The target is the carrier domain of the hybrid PKS-NRPS synthetase tasS from Hapsidospora irregularis.

Target sequence: QNLTATERTLADLWDSLLPPRAAADALGPRSHFFSSGGNSLLLVKLQAAIKRDFGDAPRLSKLMSAPELGSMAALLDDGV

Starting binder sequence: QKNFVKNDEQRKRIIRVLEEIIRELEEKGDKSEDVVTLIRLLRSAIRDLREGSAVANLLIGGAVPALRKVDPKSAKRLIRVLAQ

Predicted structure:
């Protein structure tokens, strides 16, 4: 239970988009979007979902530069 | 090295090719989620290229596989301009 509230919300969004994974591979702060089955099209869809749930979203280039769950959540906490 | 953009002239050529690809995709009228999402990705890449953002290369690199699936001719055009 090491996820912050922002990380939990973001992990749920990742789960809604990423392919299924084994239970041993549950998302954590160091999980990597692209290693977890993500790609650039899914990242665009993630950006839209972030905007829906958080009111705004970082640019795609910022999301690309912070691909781990924890670092991406930190972008959202910093007020995008 | 993941930096495709070598100089200002190549950046302008890449932007021009991306704009042409978007125009062609829009003219086809395909409103599928994949094509709409691809166009958004291409527009984001153009914006970052115009602003000189170093991470524009990540968006462009990610666009190639998606574009190849939708329109292989356009993907070849993009790959060629990246190599110039």
């Amino acid at each position: 239970q090491n996820l912050t509230a922002t990380e939990r919300t973001l992990a749920d969004l990742w789960d809604s988009l990423l392919p299924p994974r084994a239970a041993a591979d549950a998302l954590g702060p160091r999980s990597h979007f692209f290693s977890s089955g993500g790609n650039s099209l899914l990242l665009v869809k993630l950006q839209a979902a972030i905007k829906r749930d958080f009111g705004d979203a970082p640019r795609l280039s910022k999301l690309m530069s912070a691909p781990e769950l924890g670092s991406m959540a930190a972008l959202l906490d910093d007020g995008v | 090295q993941k930096n495709f953009v070598k100089n200002d002239e190549q950046r302008k050529r890449i932007i021009r090719v991306l704009e042409e690809i978007i125009r062609e995709l829009e003219e086809k009228g395909d409103k599928s989620e994949d094509v709409v999402t691809l166009i958004r990705l291409l527009r984001s890449a153009i914006r970052d290229l115009r602003e000189g953002s170093a991470v524009a290369n990540l968006l462009i690199g990610g666009a190639v596989p998606a574009l190849r699936k939708v329109d292989p001719k356009s993907a070849k055009r993009l790959i060629r301009v990246l190599a110039q």

All structures, and all verdicts on whether a swap strengthened, weakened or maintained binding, came from computation rather than measurement.

## Leu41Met

The first variant put methionine in place of Leu41, which lay in the binder's second helix against the target's Ser40 and Val44. It was predicted to bind far worse than the starting design. No reliable bound arrangement emerged. Methionine is also hydrophobic, but longer and unbranched, so leucine's shape probably mattered.

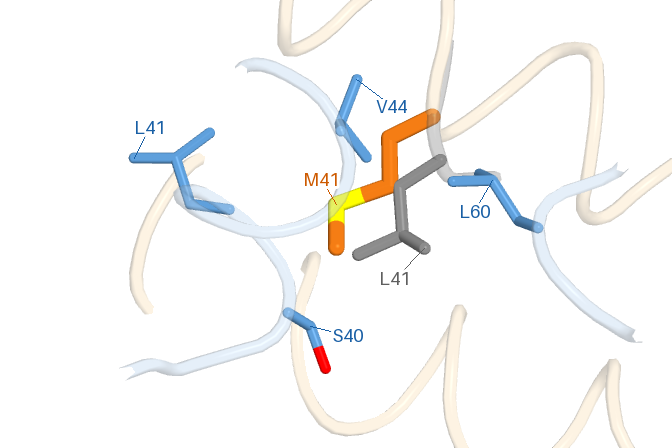
Leu41Met is shown near the target's Ser40, Leu41, Val44 and Leu60, with the old side chain gray, the new one orange and target residues blue. In every panel, a dashed line is a polar contact in that particular model; only those that persist from model to model count as bonds in the text.

## Glu33Tyr

Binder Glu33, in the same helix, rested against the target's Lys45 and formed a salt bridge with it. Its swap to tyrosine was computed to be unfavorable. The complex could not be modelled with confidence, but a bulky aromatic ring may have suited this spot less than a flexible polar side chain.

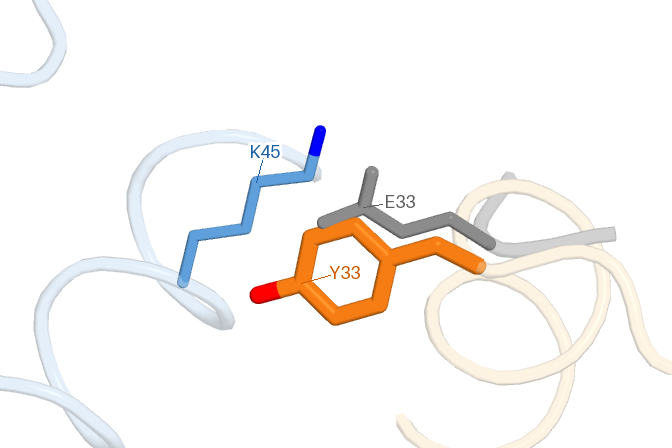
Glu33Tyr is shown beside the target's Lys45.

## Arg40Met

This swap removed the charge of binder Arg40, a second-helix residue touching the target's Val44. Predicted binding stayed about the same, and the starting design remained the running best. Methionine also touched Val44, which suggested that the contact did not depend on arginine's charged tip.

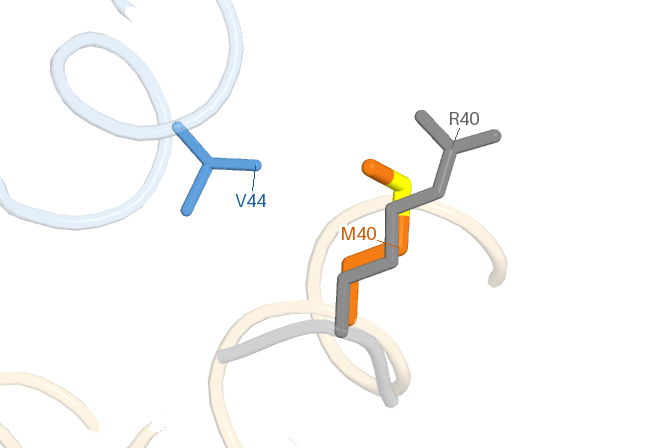
Arg40Met is shown beside the target's Val44.

## Leu41Pro

Binder Leu41, the neighbor of target Ser40 and Val44, was next changed to proline. The swap was computed to be strongly unfavorable, and the binder found no dependable placement. Proline lacks the amide hydrogen needed for helical hydrogen bonding, so it probably disturbed the helix as well as removing leucine's packing.

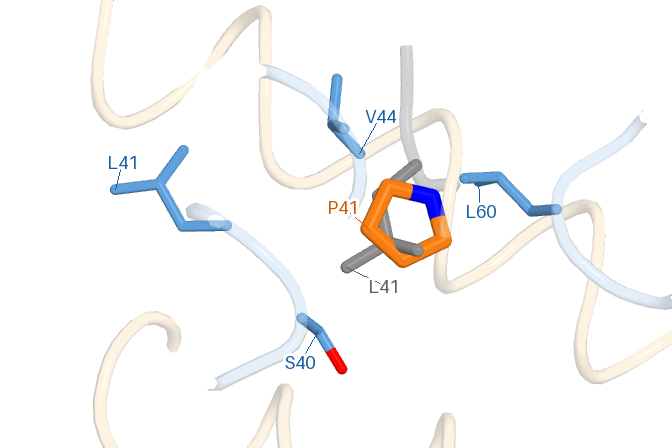
Leu41Pro is shown with the target's Ser40, Leu41, Val44 and Leu60.

## Arg80Lys

Arg80, in the binder's fourth helix, had no persistent contact with the target. With lysine there, the variant was predicted to bind about as well as the running best, and it was not kept. Lysine made no lasting contact either, as might be expected of a conservative swap away from the interface.

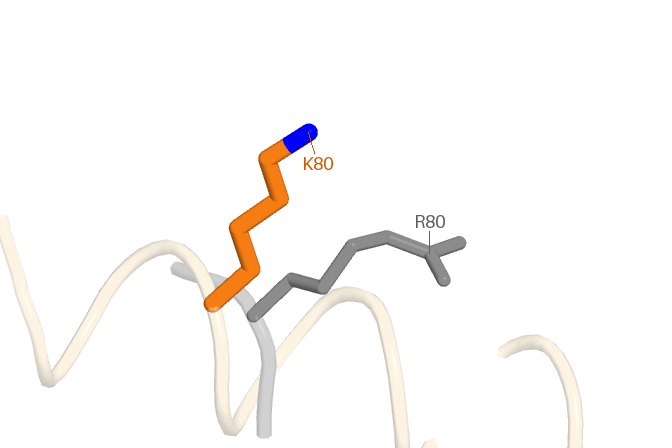
Arg80Lys is shown with no target residue near enough to draw.

## Thr37Asp

Aspartate replaced Thr37, which sat in the binder's second helix against the target's Leu41 and Val44. This variant was predicted to bind far better and became the running best.

Asp37 touched target Val44 and Lys45 and formed a salt bridge with the lysine. Binder Asp34 now reached target Leu41, and binder Leu59 reached target Ser61. Meanwhile, binder Glu33 lost its packing against target Lys45, and binder Leu41 drew away from target Ser40 and Val44. A short polar side chain without threonine's branch next to the backbone may have let the helix settle better, so the new salt bridge need not have been the cause.

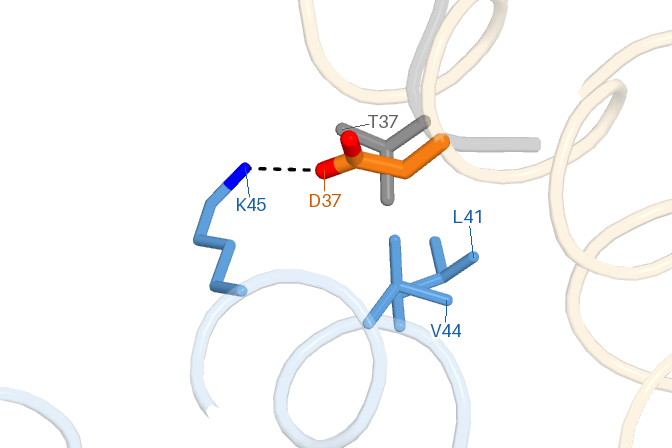
Thr37Asp is shown with the target's Leu41, Val44 and Lys45.

## Arg77Ala

With Asp37 carried forward, alanine was tried in place of binder Arg77, a fourth-helix residue with no regular target partner. The swap was computed to be roughly neutral and was set aside. Alanine also stayed clear of the target, suggesting that neither length nor charge mattered much here.

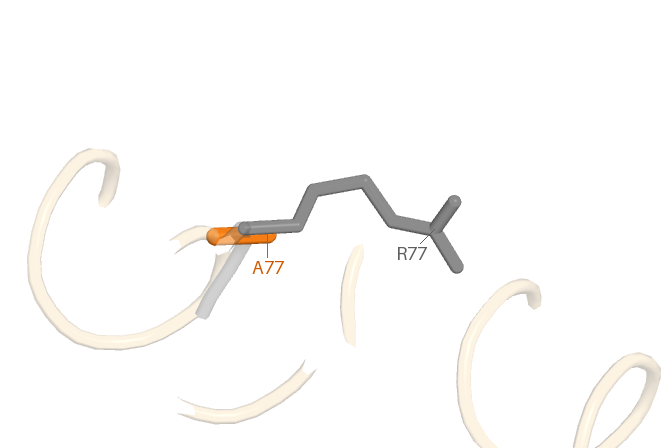
Arg77Ala is shown with no target residue within drawing range.

## Ser44Gln

Ser44, in the binder's second helix, only grazed the target's Leu60. Glutamine at this position gave a variant predicted to bind much worse. Its position on the target was uncertain. The longer side chain probably lacked room: a residue that makes little contact can still be valuable for being small.

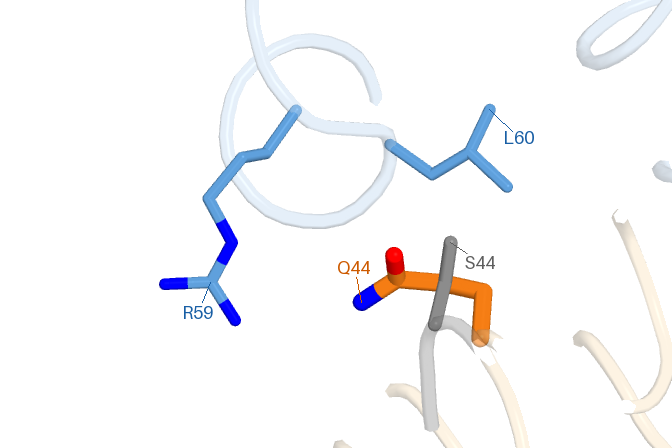
Ser44Gln is shown with the target's Arg59 and Leu60.

## Leu59Phe

In the binder's third helix, Leu59 nestled against the target's Leu60, Ser61 and Met64. Exchanging it for phenylalanine was computed to be highly unfavorable. No trustworthy complex was obtained. The swap kept the hydrophobic character, but a larger, flat ring probably could not fit where leucine had.

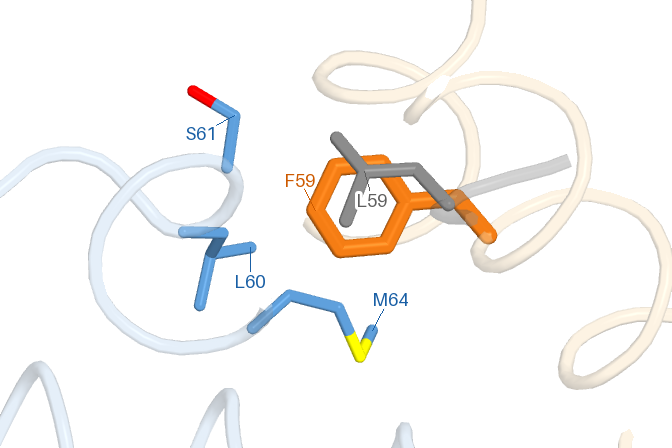
Leu59Phe is shown with the target's Leu60, Ser61 and Met64.

## Asp37Glu

This swap added one methylene to binder Asp37, which touched target Val44 and Lys45 and paired with the lysine's charge. The variant was predicted to bind far worse. Glutamate still touched both residues, but the salt bridge was gone. Since the charge was unchanged, the extra length was the likely problem.

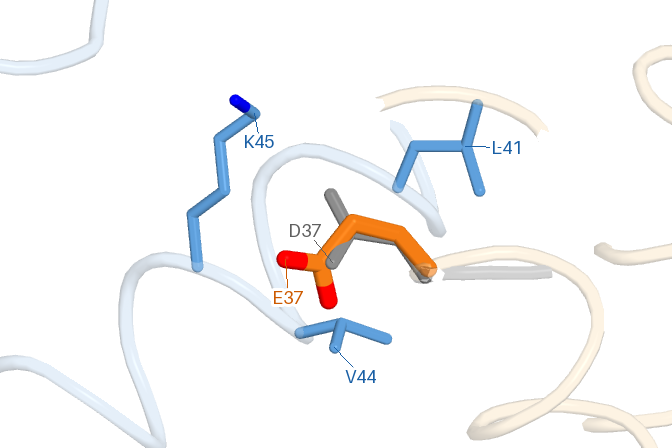
Asp37Glu is shown with the target's Leu41, Val44 and Lys45.

## Val55Leu

Binder Val55, in the third helix, lay against the target's Ser61. Its swap to leucine was computed to be strongly favorable, and the variant, carrying both Asp37 and Leu55, became the running best. Leucine kept the Ser61 contact and extended to target Lys62. The added reach probably buried more surface, since lysine offers a nonpolar stalk below its charge, and leucine's greater preference for helices may also have helped.

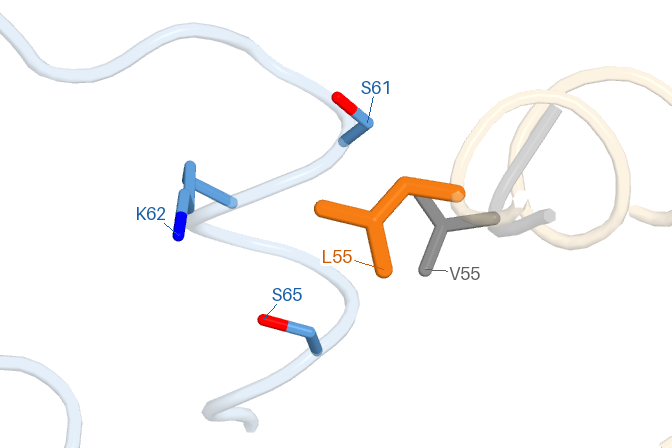
Val55Leu is shown with the target's Ser61, Lys62 and Ser65.

## Ala66Leu

Leucine was then placed at binder Ala66, a third-helix residue touching the target's Leu41. Much worse binding was predicted. The new side chain still met that leucine, but binder Asp37 no longer lay against target Lys45, and binder Gly62 lost its backbone hydrogen bond to target Ser40. These losses suggested that the added bulk had pushed the two proteins out of their close fit.

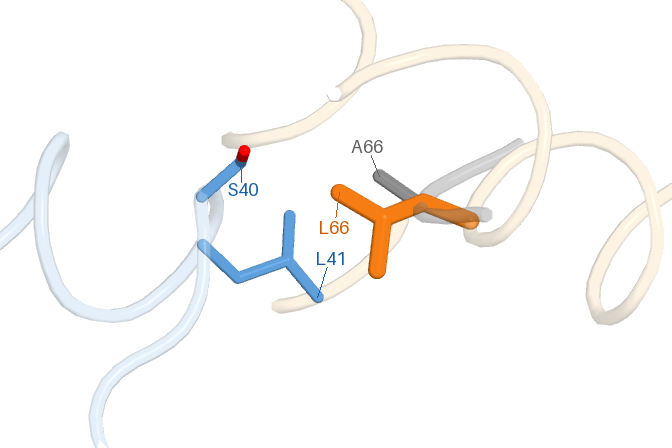
Ala66Leu is shown with the target's Ser40 and Leu41.

## Gly62Ala

Gly62, in the binder's third helix, made a backbone hydrogen bond to the target's Ser40. Adding a methyl group was computed to be about neutral, so glycine stayed. Ala62 touched target Met64 instead of making that bond, and binder Asp37 gained contact with target Leu41. Either the new packing compensated or the hydrogen bond had contributed little.

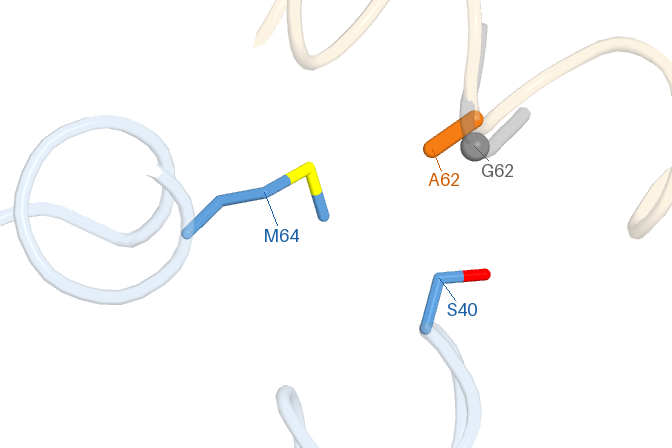
Gly62Ala is shown with the target's Ser40 and Met64.

## Asp37Ser

Serine replaced binder Asp37, the neighbor of target Val44 and salt-bridge partner of target Lys45. The variant was predicted to bind about equally well and did not displace the running best. Ser37 touched target Leu41 and Val44, while binder Glu33 regained its packing against target Lys45. The salt bridge from position 37 therefore appeared dispensable. Aspartate and serine, unlike threonine and glutamate, are both short and unbranched at the beta carbon, which pointed to shape over charge.

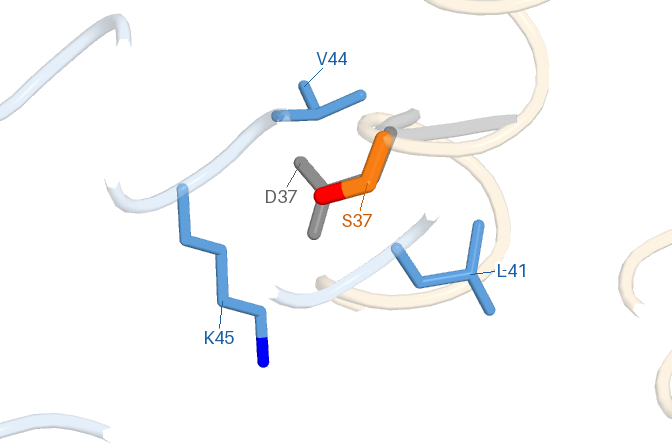
Asp37Ser is shown with the target's Leu41, Val44 and Lys45.

## Arg40Ser

Binder Arg40, still against the target's Val44, was shortened to serine. Predicted binding changed little, and arginine was retained. Serine only brushed Val44. Together with the methionine variant, this suggested that the position contributed little through either charge or packing.

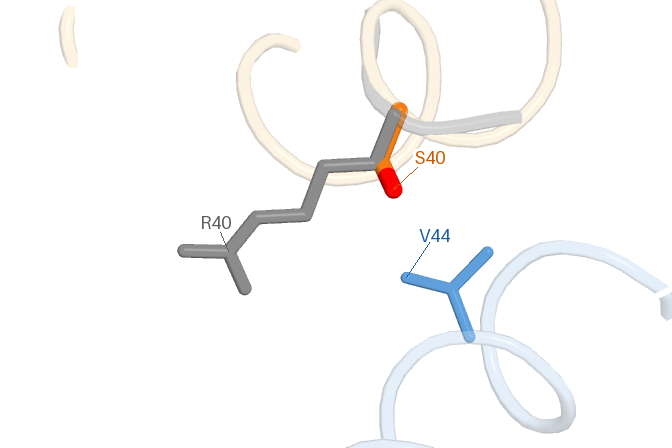
Arg40Ser is shown beside the target's Val44.

## Leu58Trp

Leu58, in the binder's third helix, leaned on the target's Met64 and Ser65. Tryptophan there was computed to be very unfavorable. The modelling settled on no convincing complex, probably because the double ring was too large for the space that leucine had occupied.

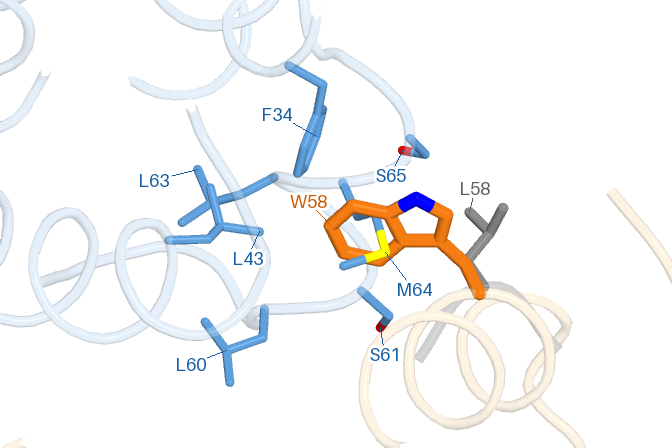
Leu58Trp is laid onto the earlier design's pose, with target residues including Leu60, Ser61, Met64 and Ser65.

## Glu33Gln

Binder Glu33, which formed a salt bridge with target Lys45, was swapped for its uncharged counterpart. The change was computed to be essentially neutral and was not adopted. Gln33 made only glancing contact with Lys45, and binder Asp37 lost its packing against that lysine. The charge at position 33 thus seemed optional, at least with Asp37 present, and tyrosine's earlier penalty may have come from its ring.

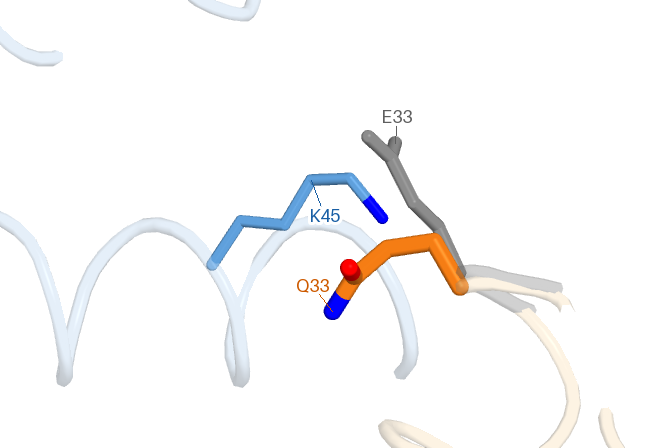
Glu33Gln is shown beside the target's Lys45.

## The final design

The best design overall carried Thr37Asp and Val55Leu. It was predicted to bind far better than the starting design, with a confidently modelled interface.

Final binder sequence: QKNFVKNDEQRKRIIRVLEEIIRELEEKGDKSEDVVDLIRLLRSAIRDLREGSALANLLIGGAVPALRKVDPKSAKRLIRVLAQ

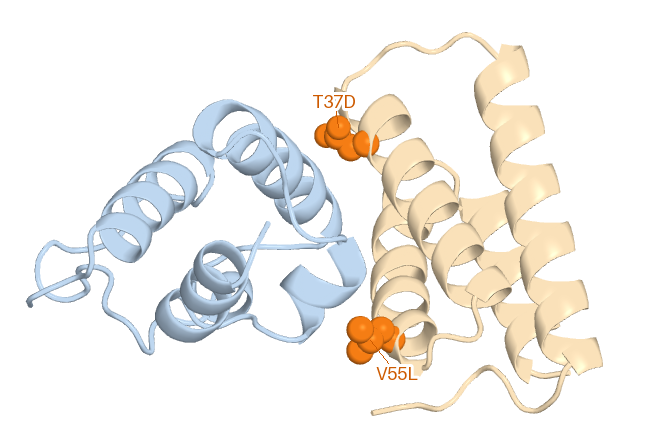
The final complex is shown with the target pale blue, the binder pale orange and the side chains that differ from the start as orange spheres.

## What the target wants

The binder's second and third helices carried the modelled interface. Along the target's helical stretch from Leu60 to Ser65, the predictions favored leucines at binder positions 55, 58 and 59. Leucine improved on valine at 55, whereas the aromatic rings tried at 58 and 59 were costly. Beside target Ser40, they favored leucine at binder position 41 over methionine or proline.

Elsewhere, the predictions favored small side chains in the binder: serine at 44 against target Leu60, alanine at 66 against target Leu41, and glycine or alanine at 62. Position 37, next to target Val44, did best with aspartate or serine, while threonine and glutamate were choices to avoid. Position 33, facing target Lys45, accepted glutamate or glutamine but fared worse with tyrosine. Binder positions 40, 77 and 80 tolerated every swap tried.

Binder Asp48 and Glu51 formed salt bridges with Arg59 in a target loop, Asp48 also hydrogen-bonded to target Ser61, and binder Arg47 lay close to Arg59 despite their like charges. None of these was varied, so their importance remained untested. Among the positions explored, the predictions favored a close match of size and shape more than any particular charge.